Target, a DUF4890 domain-containing protein from Sphingobacterium: MKKALITTAFTLLLSLSLFAQTKPKGIFLHHTKVMDALNMTPEQRTKIIEIRKATDVKVITEDASLSEAEKKKAMTAMYRKRTKEQHEVLTEEQLKKLKQMQADAKKEN

Starting antibody Fv, numbered sequentially along each chain, with its residues marked VH or VL below: VH: EVKLQESGPSLVKPSQTLSLTCSVTGDSVTSDNWSWIRQFPGNRLEYMGFVNKDGKAYYNPSLKSRISITRDTSKNQYYLDLNSVTTEDTAVYYCANLSSGYWGQGTTVTVSS VL: DIELTQSPATLSVTPGNSVSISCRASQSVANYYGIEMFFWYQQKSHESPRLLIKYANELESGIPSRFSGSGSGTDFTLSINSVETEDLAVYFCQQADKFLRTFGGGTKLEIK

The predicted pose of the binder on its target:
């Protein structure tokens, strides 16, 4: 019974989710806390937001010509483009700190 | 596993409407784009159109005045209607989900008086 | 409307040899997102087409590794290394730019 397996996993996840509810899910460059932590300049903050707007996946999810598999592939490509361009806005020091923040967030999962 | 199966008449007279049904199992017709393709004698494949996950249909411009693709979500089926057929519409008709590579077995339709 | 020109129309090969099939698009098949919307199919006698290669160079699950795809923009190639007798089929290229999909005219692979 597939429902019994889901119920067992749910019970285990409930105890883990109480622990996990205190942890951030990811490090996003457009979040003010992340921008502050990296000491981004106003110029950098503007570029980060502009890149996010230019790489919005809504244009993909609303594209009626794409199959669901094609949407998934296009979204992966768009996120890769966003990450590449946003990382190019950062100094080497900021990028190093970002990677440390991401590593620390992974450990807490 | 997704399976598609075409059904409908094998013989249609000129000027009539060709109507085919595709029955889908293992997935929902609301989950993706669902296509009709035909193959003429001599192997040439022609994409006819599709119905998307929201039920909107899109057609090959060469057929647009004659074609209708619709669906019935409760039966998990989608349909091809091709109006005003001629002998040039004689072909094997396939339903398919092209992104996943699942095709029906095909149904031969002959247009003859 | 993107036209696909396949060559050759017929190809005869001795088992164990390698072959290539060419497909040329009348314009680029990369979409806004930079993805080559280009596919290869195999159709054996009395069967429906079977997907071999997706997005120009990605081998579909369950397809033997002797099949490979390459190319970008307007020029694409399907390669079959060490052809086997079971590879007797017609091979089609297909593009999927926007709402209209088009197919190449097919290449019949014959076994000598």
């Amino acid at each position: 019974m597939k429902k019994a397996l889901i119920t067992t996993a749910f019970t285990l996840l409930l105890s883990l989710s109480l622990f996990a509810q205190t942890k951030p899910k990811g490090i996003f460059l457009h979040h003010t806390k992340v921008m502050d932590a990296l000491n981004m300049t106003p110029e950098q903050r503007t570029k980060i937001i502009e890149i996010r707007k230019a790489t919005d996946v809504k244009v993909i999810t609303e594209d009626a010509s794409l199959s669901e598999a094609e949407k998934k592939k296009a979204m992966t490509a768009m996120y890769r483009k966003r990450t590449k361009e946003q990382h190019e806005v950062l100094t080497e020091e900021q990028l190093k700190k970002l990677k440390q923040m991401q590593a620390d967030a992974k450990k807490e999962n | 596993e997704v399976k598609l199966q075409e059904s409908g008449p094998s013989l249609v007279k000129p000027s009539q409407t060709l109507s085919l049904t595709c029955s889908v199992t293992g997935d929902s017709v609301t989950s993706d784009n669902w296509s009709w393709i035909r193959q003429f004698p001599g192997n040439r494949l022609e994409y006819m159109g599709f119905v998307n996950k929201d039920g909107k249909a899109y057609y090959n411009p060469s057929l647009k005045s004659r074609i209708s693709i619709t669906r019935d979500t409760s039966k998990n089926q989608y349909y091809l209607d091709l109006n005003s057929v001629t002998t040039e519409d004689t072909a094997v008709y396939y339903c398919a989900n092209l992104s996943s590579g699942y095709w029906g077995q095909g149904t031969t339709v002959t247009v003859s008086s | 409307d993107i036209e696909l020109t396949q060559s050759p129309a017929t190809l005869s090969v001795t088992p164990g040899n390698s072959v290539s099939i060419s497909c040329r698009a009348s314009q680029s098949v990369a979409n806004y997102y930079g993805i080559e919307m280009f596919f290869w199919y195999q159709q054996k006698s009395h069967e429906s087409p079977r997907l071999l290669i997706k997005y120009a160079n990605e081998l579909e699950s369950g397809i033997p590794s002797r099949f490979s795809g390459s190319g970008s923009g307007t020029d694409f190639t399907l390669s079959i290394n060490s052809v086997e007798t079971e590879d007797l089929a017609v091979y089609f290229c297909q593009q999927a730019d926007k709402f209209l999909r088009t197919f190449g005219g097919g290449t019949k692979l014959e076994i000598k």

All structures and binding outcomes here were computed, and none was measured in an experiment.

## Trial 1: VH D32Y + VL E58M + VL F99S

VH Asp32, in CDR-H1, hydrogen-bonded to the backbone of the target's Glu68. VL Glu58, in CDR-L2, formed a salt bridge with target Lys73, and VL Phe99, in CDR-L3, rested against target Ala64 and Ser65. The variant was a poorer predicted binder than the starting design, which remained the incumbent. It could not be placed reliably, and any of the three substitutions could have been responsible.

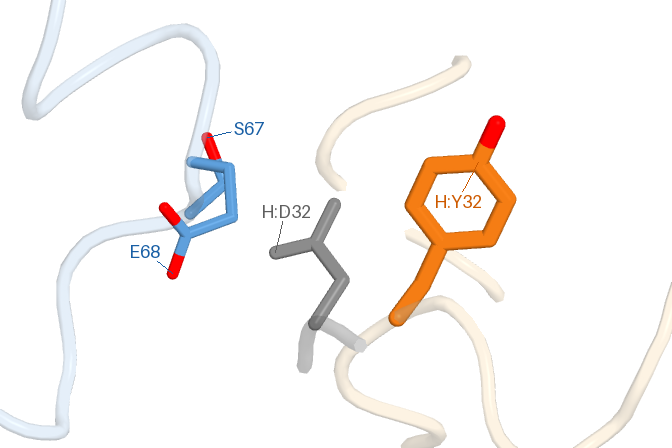
VH D32Y near Ser67 and Glu68, with the old side chain gray, the new one orange and target residues blue. Here and below, any dashes link polar atoms that lie close in one sampled model; a bond that most other predictions lack is treated as absent in the text.

## Trial 2: VH D32A + VH K53R + VL Y33N

Beside VH Asp32, VH Lys53 of CDR-H2 formed a salt bridge with Glu68. VL Tyr33, in CDR-L1, covered Ile60, Leu66, Ala74 and Met78 and hydrogen-bonded to Asp63. Together the edits made a poorer predicted binder. VH Arg53 kept the bridge, VH Ala32 lost steady contact, and VL Asn33 met Ala77 and Lys81 in a shifted pose. Losing the backbone bond to Glu68 or the nonpolar cover may have been costly.

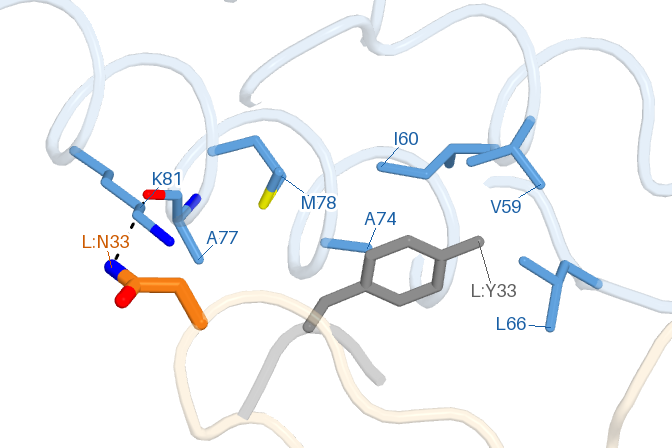
VL Y33N among target Ile60, Leu66, Ala74, Ala77, Met78 and Lys81.

## Trial 3: VH D32G + VL Y55E

VH Asp32 held the Glu68 backbone, while VL Tyr55, in CDR-L2, lay against Glu70 and Lys73. This pair gave a much poorer predicted binder, with no dependable pose. Glycine has no side chain to form the hydrogen bond, and the new glutamate might have repelled Glu70.

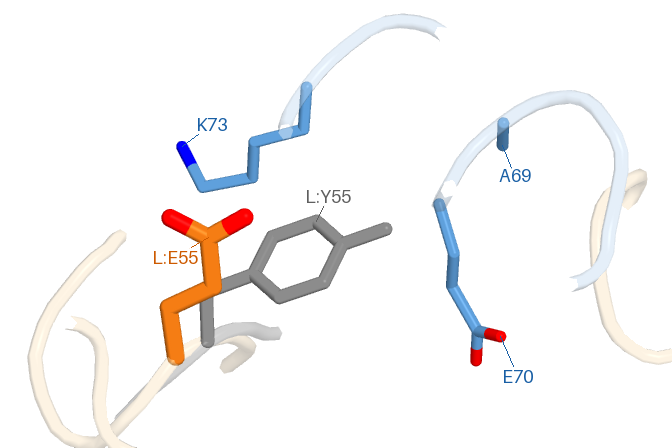
VL Y55E laid onto the incumbent's pose, near target Ala69, Glu70 and Lys73.

## Trial 4: VH D54N

VH Asp54, in CDR-H2, had no steady target contact. Predicted binding was essentially unchanged, and the incumbent stayed. VH Asn54 made no steady contact either, so this charge probably mattered little.

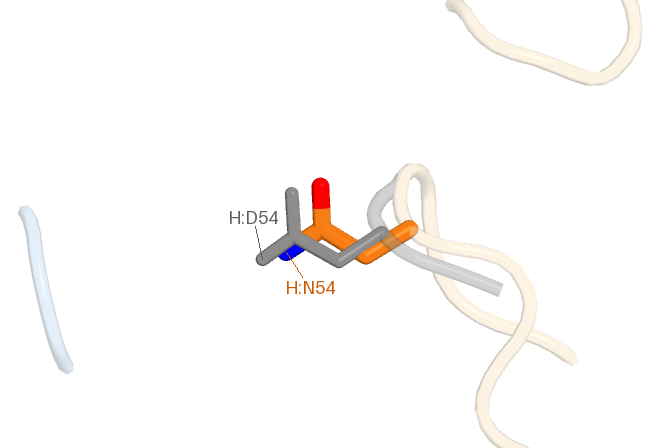
VH D54N, with no target residue close enough to draw.

## Trial 5: VL N31D + VL Y33S

In CDR-L1, VL Asn31 grazed Leu66 and VL Tyr33 covered the nonpolar patch around Ile60 and Met78. The result was a poorer predicted binder whose placement was uncertain. Serine would leave much of that patch uncovered, though the added charge could also have contributed.

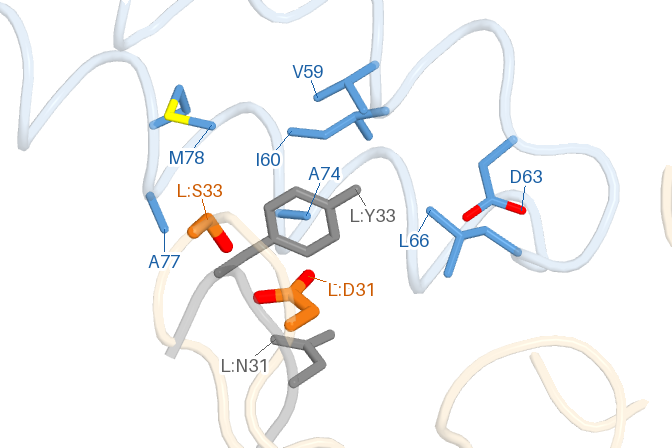
VL Y33S + VL N31D near target Ile60, Asp63, Leu66 and Met78.

## Trial 6: VH D32N

VH Asp32 bonded to the Glu68 backbone despite lying near that residue's like charge. This edit alone produced a much poorer predicted binder, and no reliable pose emerged. Relieving the apparent repulsion did not help, perhaps because a carboxylate accepts a backbone hydrogen bond better than an amide does.

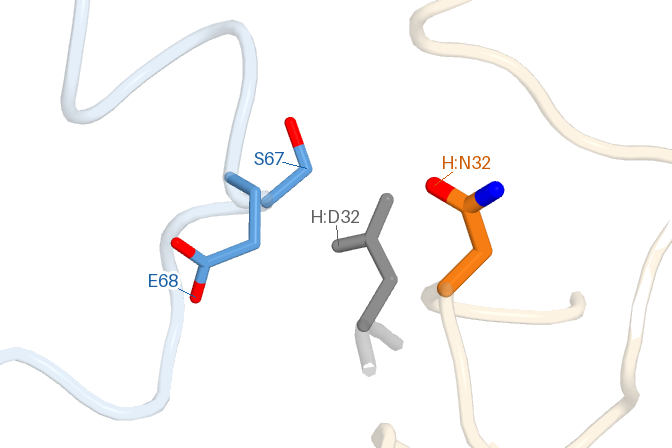
VH D32N beside target Ser67 and Glu68.

## Trial 7: VH K53R + VH S99F + VL R101I

VH Lys53 paired with Glu68, and VL Arg101, in CDR-L3, with Glu70. VH Ser99, in CDR-H3, lightly touched Ser67 and Ala69. The combination was a much poorer predicted binder and could not be docked with confidence. Since VH Arg53 had kept its bridge in trial 2, crowding by phenylalanine or loss of the Glu70 bridge seemed likelier causes.

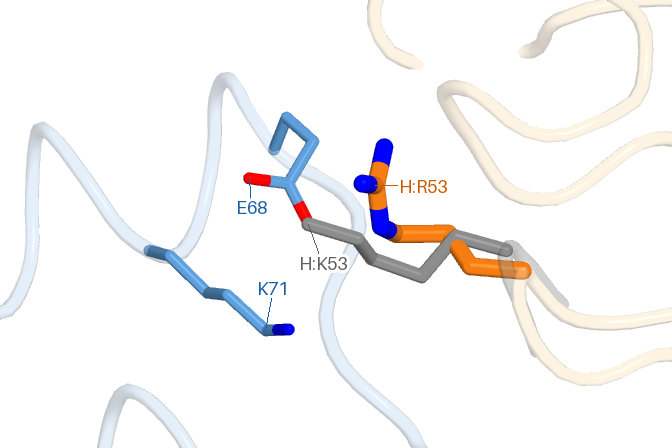
VH K53R laid onto the incumbent's pose, near target Glu68 and Lys71.

## Trial 8: VL Y33V + VL I35W

VL Tyr33 covered the nonpolar patch, and nearby VL Ile35 sat against the target helix at Lys73 and Ala74. A much poorer predicted binder resulted, without a trustworthy pose. Valine may have been too short, or tryptophan too bulky against the helix.

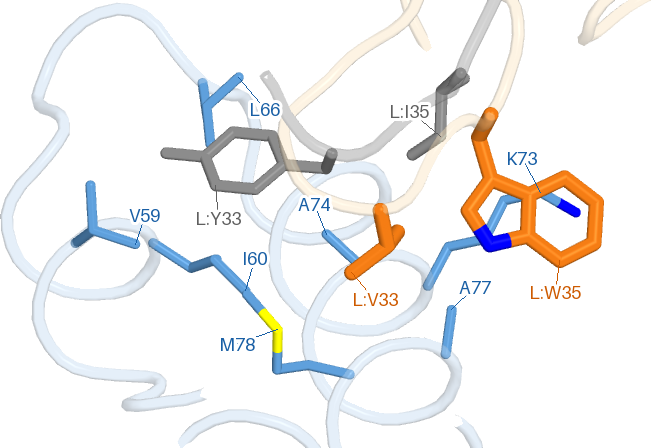
VL Y33V + VL I35W near target Ile60, Lys73, Ala74 and Met78.

## Trial 9: VH V29I + VH N52S

VH Val29, in CDR-H1, had no steady target contact, and VH Asn52, in CDR-H2, only brushed Ala64. The variant was about level with the incumbent as a predicted binder and was not kept. Neither new residue engaged the target steadily, which suggested peripheral positions, although VH Asn33 gained a hydrogen bond to the Ala64 backbone.

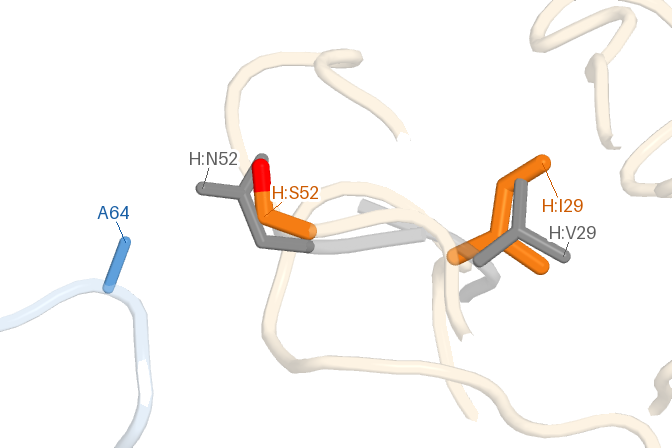
VH N52S + VH V29I, with target Ala64.

## Trial 10: VL Y33L

VL Tyr33 contacted Ile60, Leu66, Ala74 and Met78 and hydrogen-bonded to Asp63. Leucine made the design a better predicted binder, and it became the incumbent. VL Leu33 lay against Ala74, Ala77 and Met78, while VH Ser99 gained hydrogen bonds to the Glu68 and Ala69 backbone. Leucine may have preserved enough nonpolar contact while letting CDR-H3 settle closer.

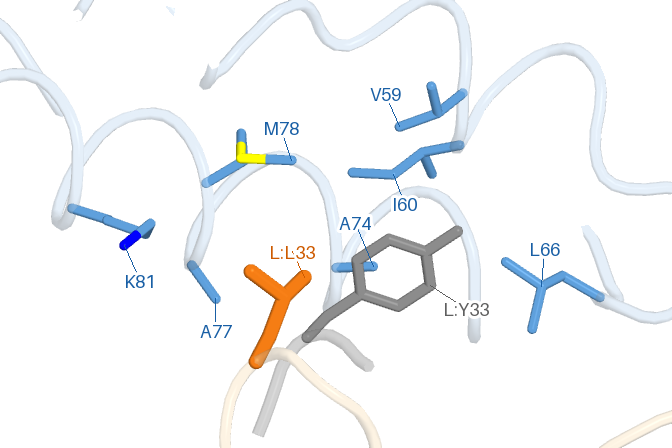
VL Y33L among target Ile60, Leu66, Ala74, Ala77 and Met78.

## Trial 11: VH N33H + VL A96L

VH Asn33, in CDR-H1, hydrogen-bonded to the Leu66 backbone, and VL Ala96, in CDR-L3, grazed Glu70. The pair yielded a better predicted binder and was carried forward. VH His33 kept the bond and added contact with Leu66 and Ser67, whereas VL Leu96 touched the target only lightly. VL Tyr55 gained a bond to the Ala69 backbone, while VH Tyr58 lost contact with Ala64 and VL Arg101 lost a bond to the Ser65 backbone. Closer fitting around the target loop was a plausible reason, but neither edit was tested alone.

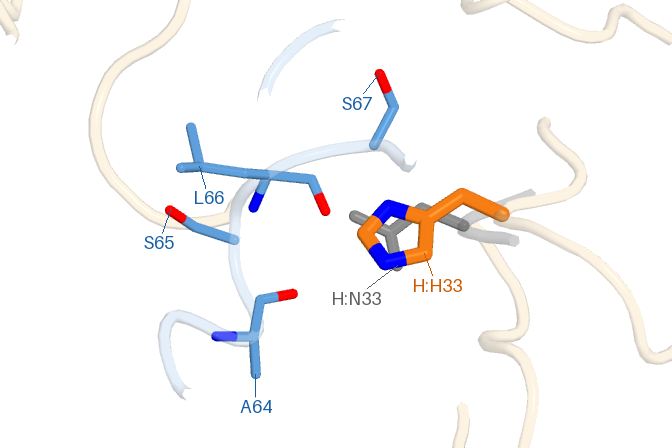
VH N33H along target Ala64, Ser65, Leu66 and Ser67.

## Trial 12: VH S99G

VH Ser99 now hydrogen-bonded to Ser67 and to the backbone of Glu68 and Ala69. With glycine the design was a comparable predicted binder, and the incumbent kept serine. VH Gly99 only skimmed Ser67, Ala69 and Glu70, so small size may have mattered more here than the hydrogen bonds.

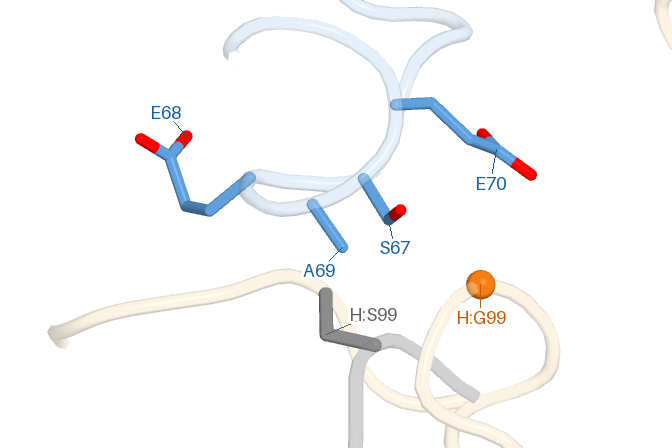
VH S99G beside target Ser67, Glu68, Ala69 and Glu70.

## Trial 13: VL I35F + VL K98Y

VL Ile35 rested on Lys73 and Ala77, and VL Lys98, in CDR-L3, brushed Ser65. This was a much poorer predicted binder. VL Phe35 added contact with Ala74, and the VL Tyr98 backbone bonded to Ser65. However, VL Met37 lost Leu66, VL Phe39 lost Glu70, and VL Tyr55 lost its bond to Ala69. The added rings may have pushed their neighbors away from the target.

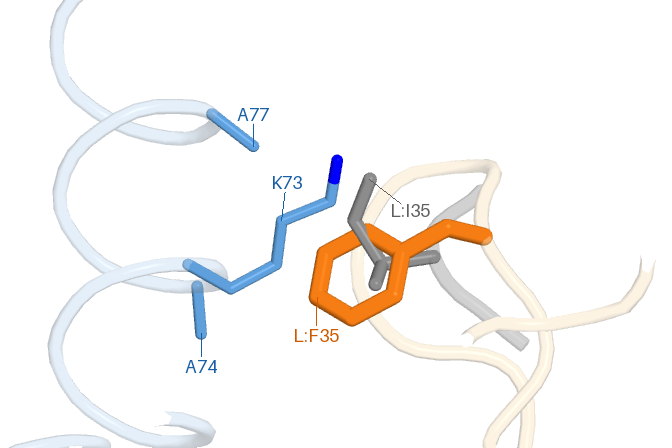
VL I35F against target Lys73, Ala74 and Ala77.

## Trial 14: VH S99F + VL Y32N + VL F99L

VH Ser99 sat close against Ser67 to Ala69. VL Tyr32, in CDR-L1, bonded to Asp63 and contacted Leu66 and Ala74, while VL Phe99 lay on Ala64 and Ser65. The edits left a much poorer predicted binder with no settled pose. Crowding at VH 99 was plausible, as was the loss of two aromatic contacts with the target loop.

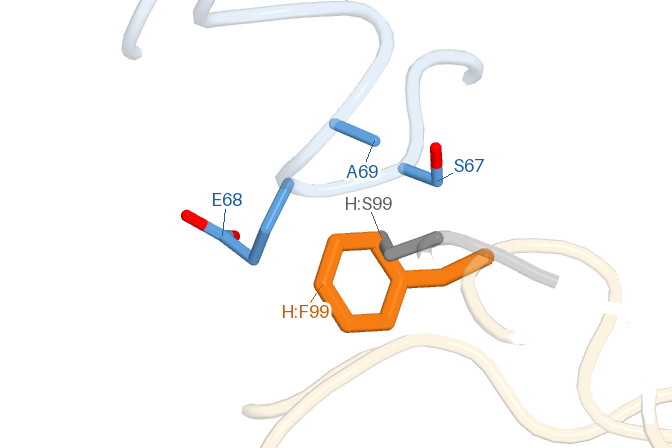
VH S99F beside target Ser67, Glu68 and Ala69.

## Trial 15: VH S99Q + VL E58W + VL F99Y

VH Ser99 bonded to the start of the target helix, VL Glu58 paired with Lys73, and VL Phe99 covered Ala64 and Ser65. Combined, these edits gave a much poorer predicted binder that could not be positioned reliably. Glutamine may have been too long for the space, and tryptophan could not form the salt bridge.

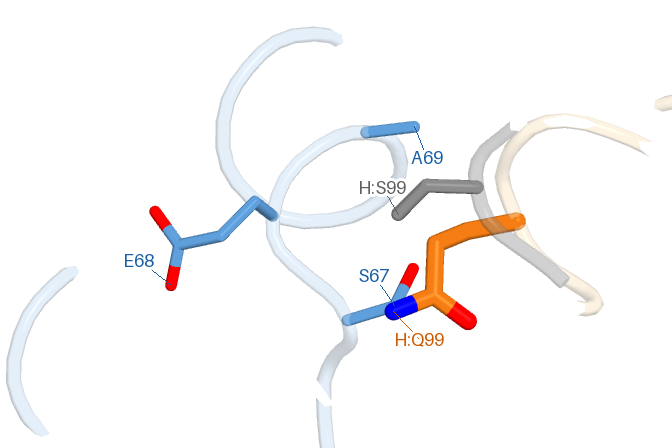
VH S99Q laid onto the incumbent's pose, near target Ser67, Glu68 and Ala69.

## Trial 16: VH S31Y + VL L33D + VL I35F

VH Ser31, in CDR-H1, grazed Glu68. VL Leu33 contacted Ala77 and Met78, and VL Ile35 contacted Lys73 and Ala77. The variant proved a much poorer predicted binder, its pose unresolved. Aspartate would put a charge against nonpolar residues, though either new ring might also have interfered.

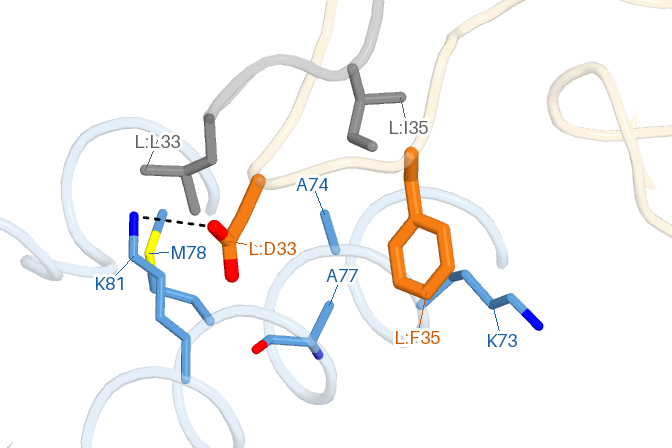
VL L33D + VL I35F near target Lys73, Ala74, Ala77 and Met78.

## Trial 17: VL M37V + VL Y55R

VL Met37, in CDR-L1, reached Leu66 and Glu70. VL Tyr55 lay on Glu70 and Lys73 and bonded to the Ala69 backbone. Replacing both made a much poorer predicted binder, with no credible placement. Valine probably lacked methionine's reach, and arginine might have repelled Lys73.

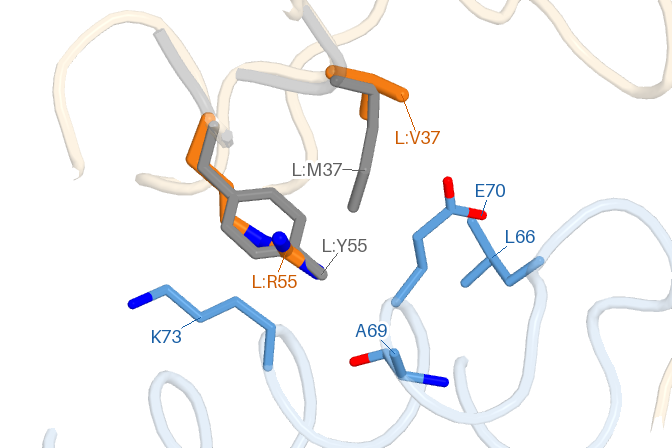
VL Y55R + VL M37V laid onto the incumbent's pose, near target Leu66, Ala69, Glu70 and Lys73.

## Trial 18: VH N52S + VL L33Y + VL D97N

VL Leu33 touched Ala77 and Met78, while VH Asn52 and VL Asp97, in CDR-L3, had no steady target contact. The outcome was a better predicted binder, which became the incumbent. The restored VL Tyr33 spanned Thr55, Ile60, Ala77, Met78 and Lys81, a different footprint from its original one. VH His33 gained contact with Ser65, and VH Tyr58 regained Ala64. The broader coverage may explain the gain, but the other two edits, though still off the target, could have acted indirectly.

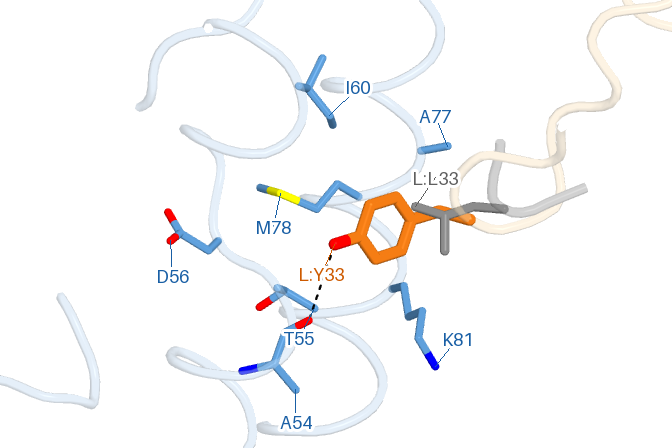
VL L33Y among target Thr55, Ile60, Ala77, Met78 and Lys81.

## The final design and what the target wants

The trial 18 design was the best overall, a much better predicted binder than the start, with a confidently modelled interface. Its net edits were VH N33H + VH N52S + VL A96L + VL D97N.

Final sequence: VH: EVKLQESGPSLVKPSQTLSLTCSVTGDSVTSDHWSWIRQFPGNRLEYMGFVSKDGKAYYNPSLKSRISITRDTSKNQYYLDLNSVTTEDTAVYYCANLSSGYWGQGTTVTVSS VL: DIELTQSPATLSVTPGNSVSISCRASQSVANYYGIEMFFWYQQKSHESPRLLIKYANELESGIPSRFSGSGSGTDFTLSINSVETEDLAVYFCQQLNKFLRTFGGGTKLEIK

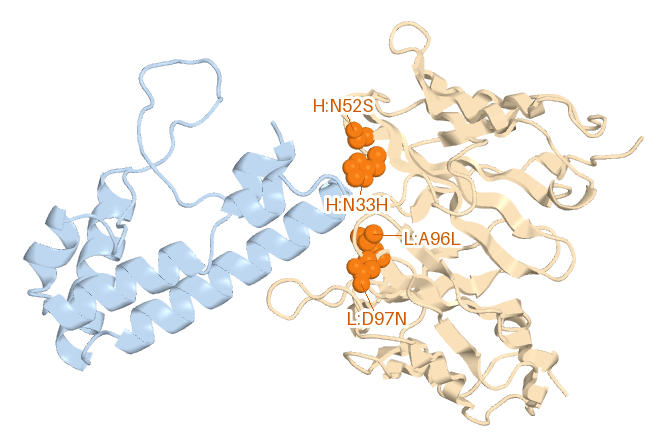
The final complex, with the target pale blue, the binder pale orange and side chains that differ from the start as orange spheres.

The predictions favor a binder that grips the target's Asp63 to Ser67 loop and the helix after it. VH 32 wants aspartate against the Glu68 backbone, where even asparagine fared badly. Histidine at VH 33 suits the loop's exposed backbone, and VH 99 should stay as small as serine or glycine. VL 33 wants a sizeable hydrophobic side chain over Ala77 and Met78, with the choice between leucine and tyrosine apparently depending on the rest of the design.

Other preferences rest on combined edits and are less certain. They favor keeping the salt bridges from VH Lys53 to Glu68, VL Arg101 to Glu70 and VL Glu58 to Lys73, along with the contacts of VL Tyr32, VL Met37, VL Tyr55 and VL Phe99. They disfavor short or charged residues at VL 33, aromatic rings in place of VL Ile35, and large side chains at VH 99.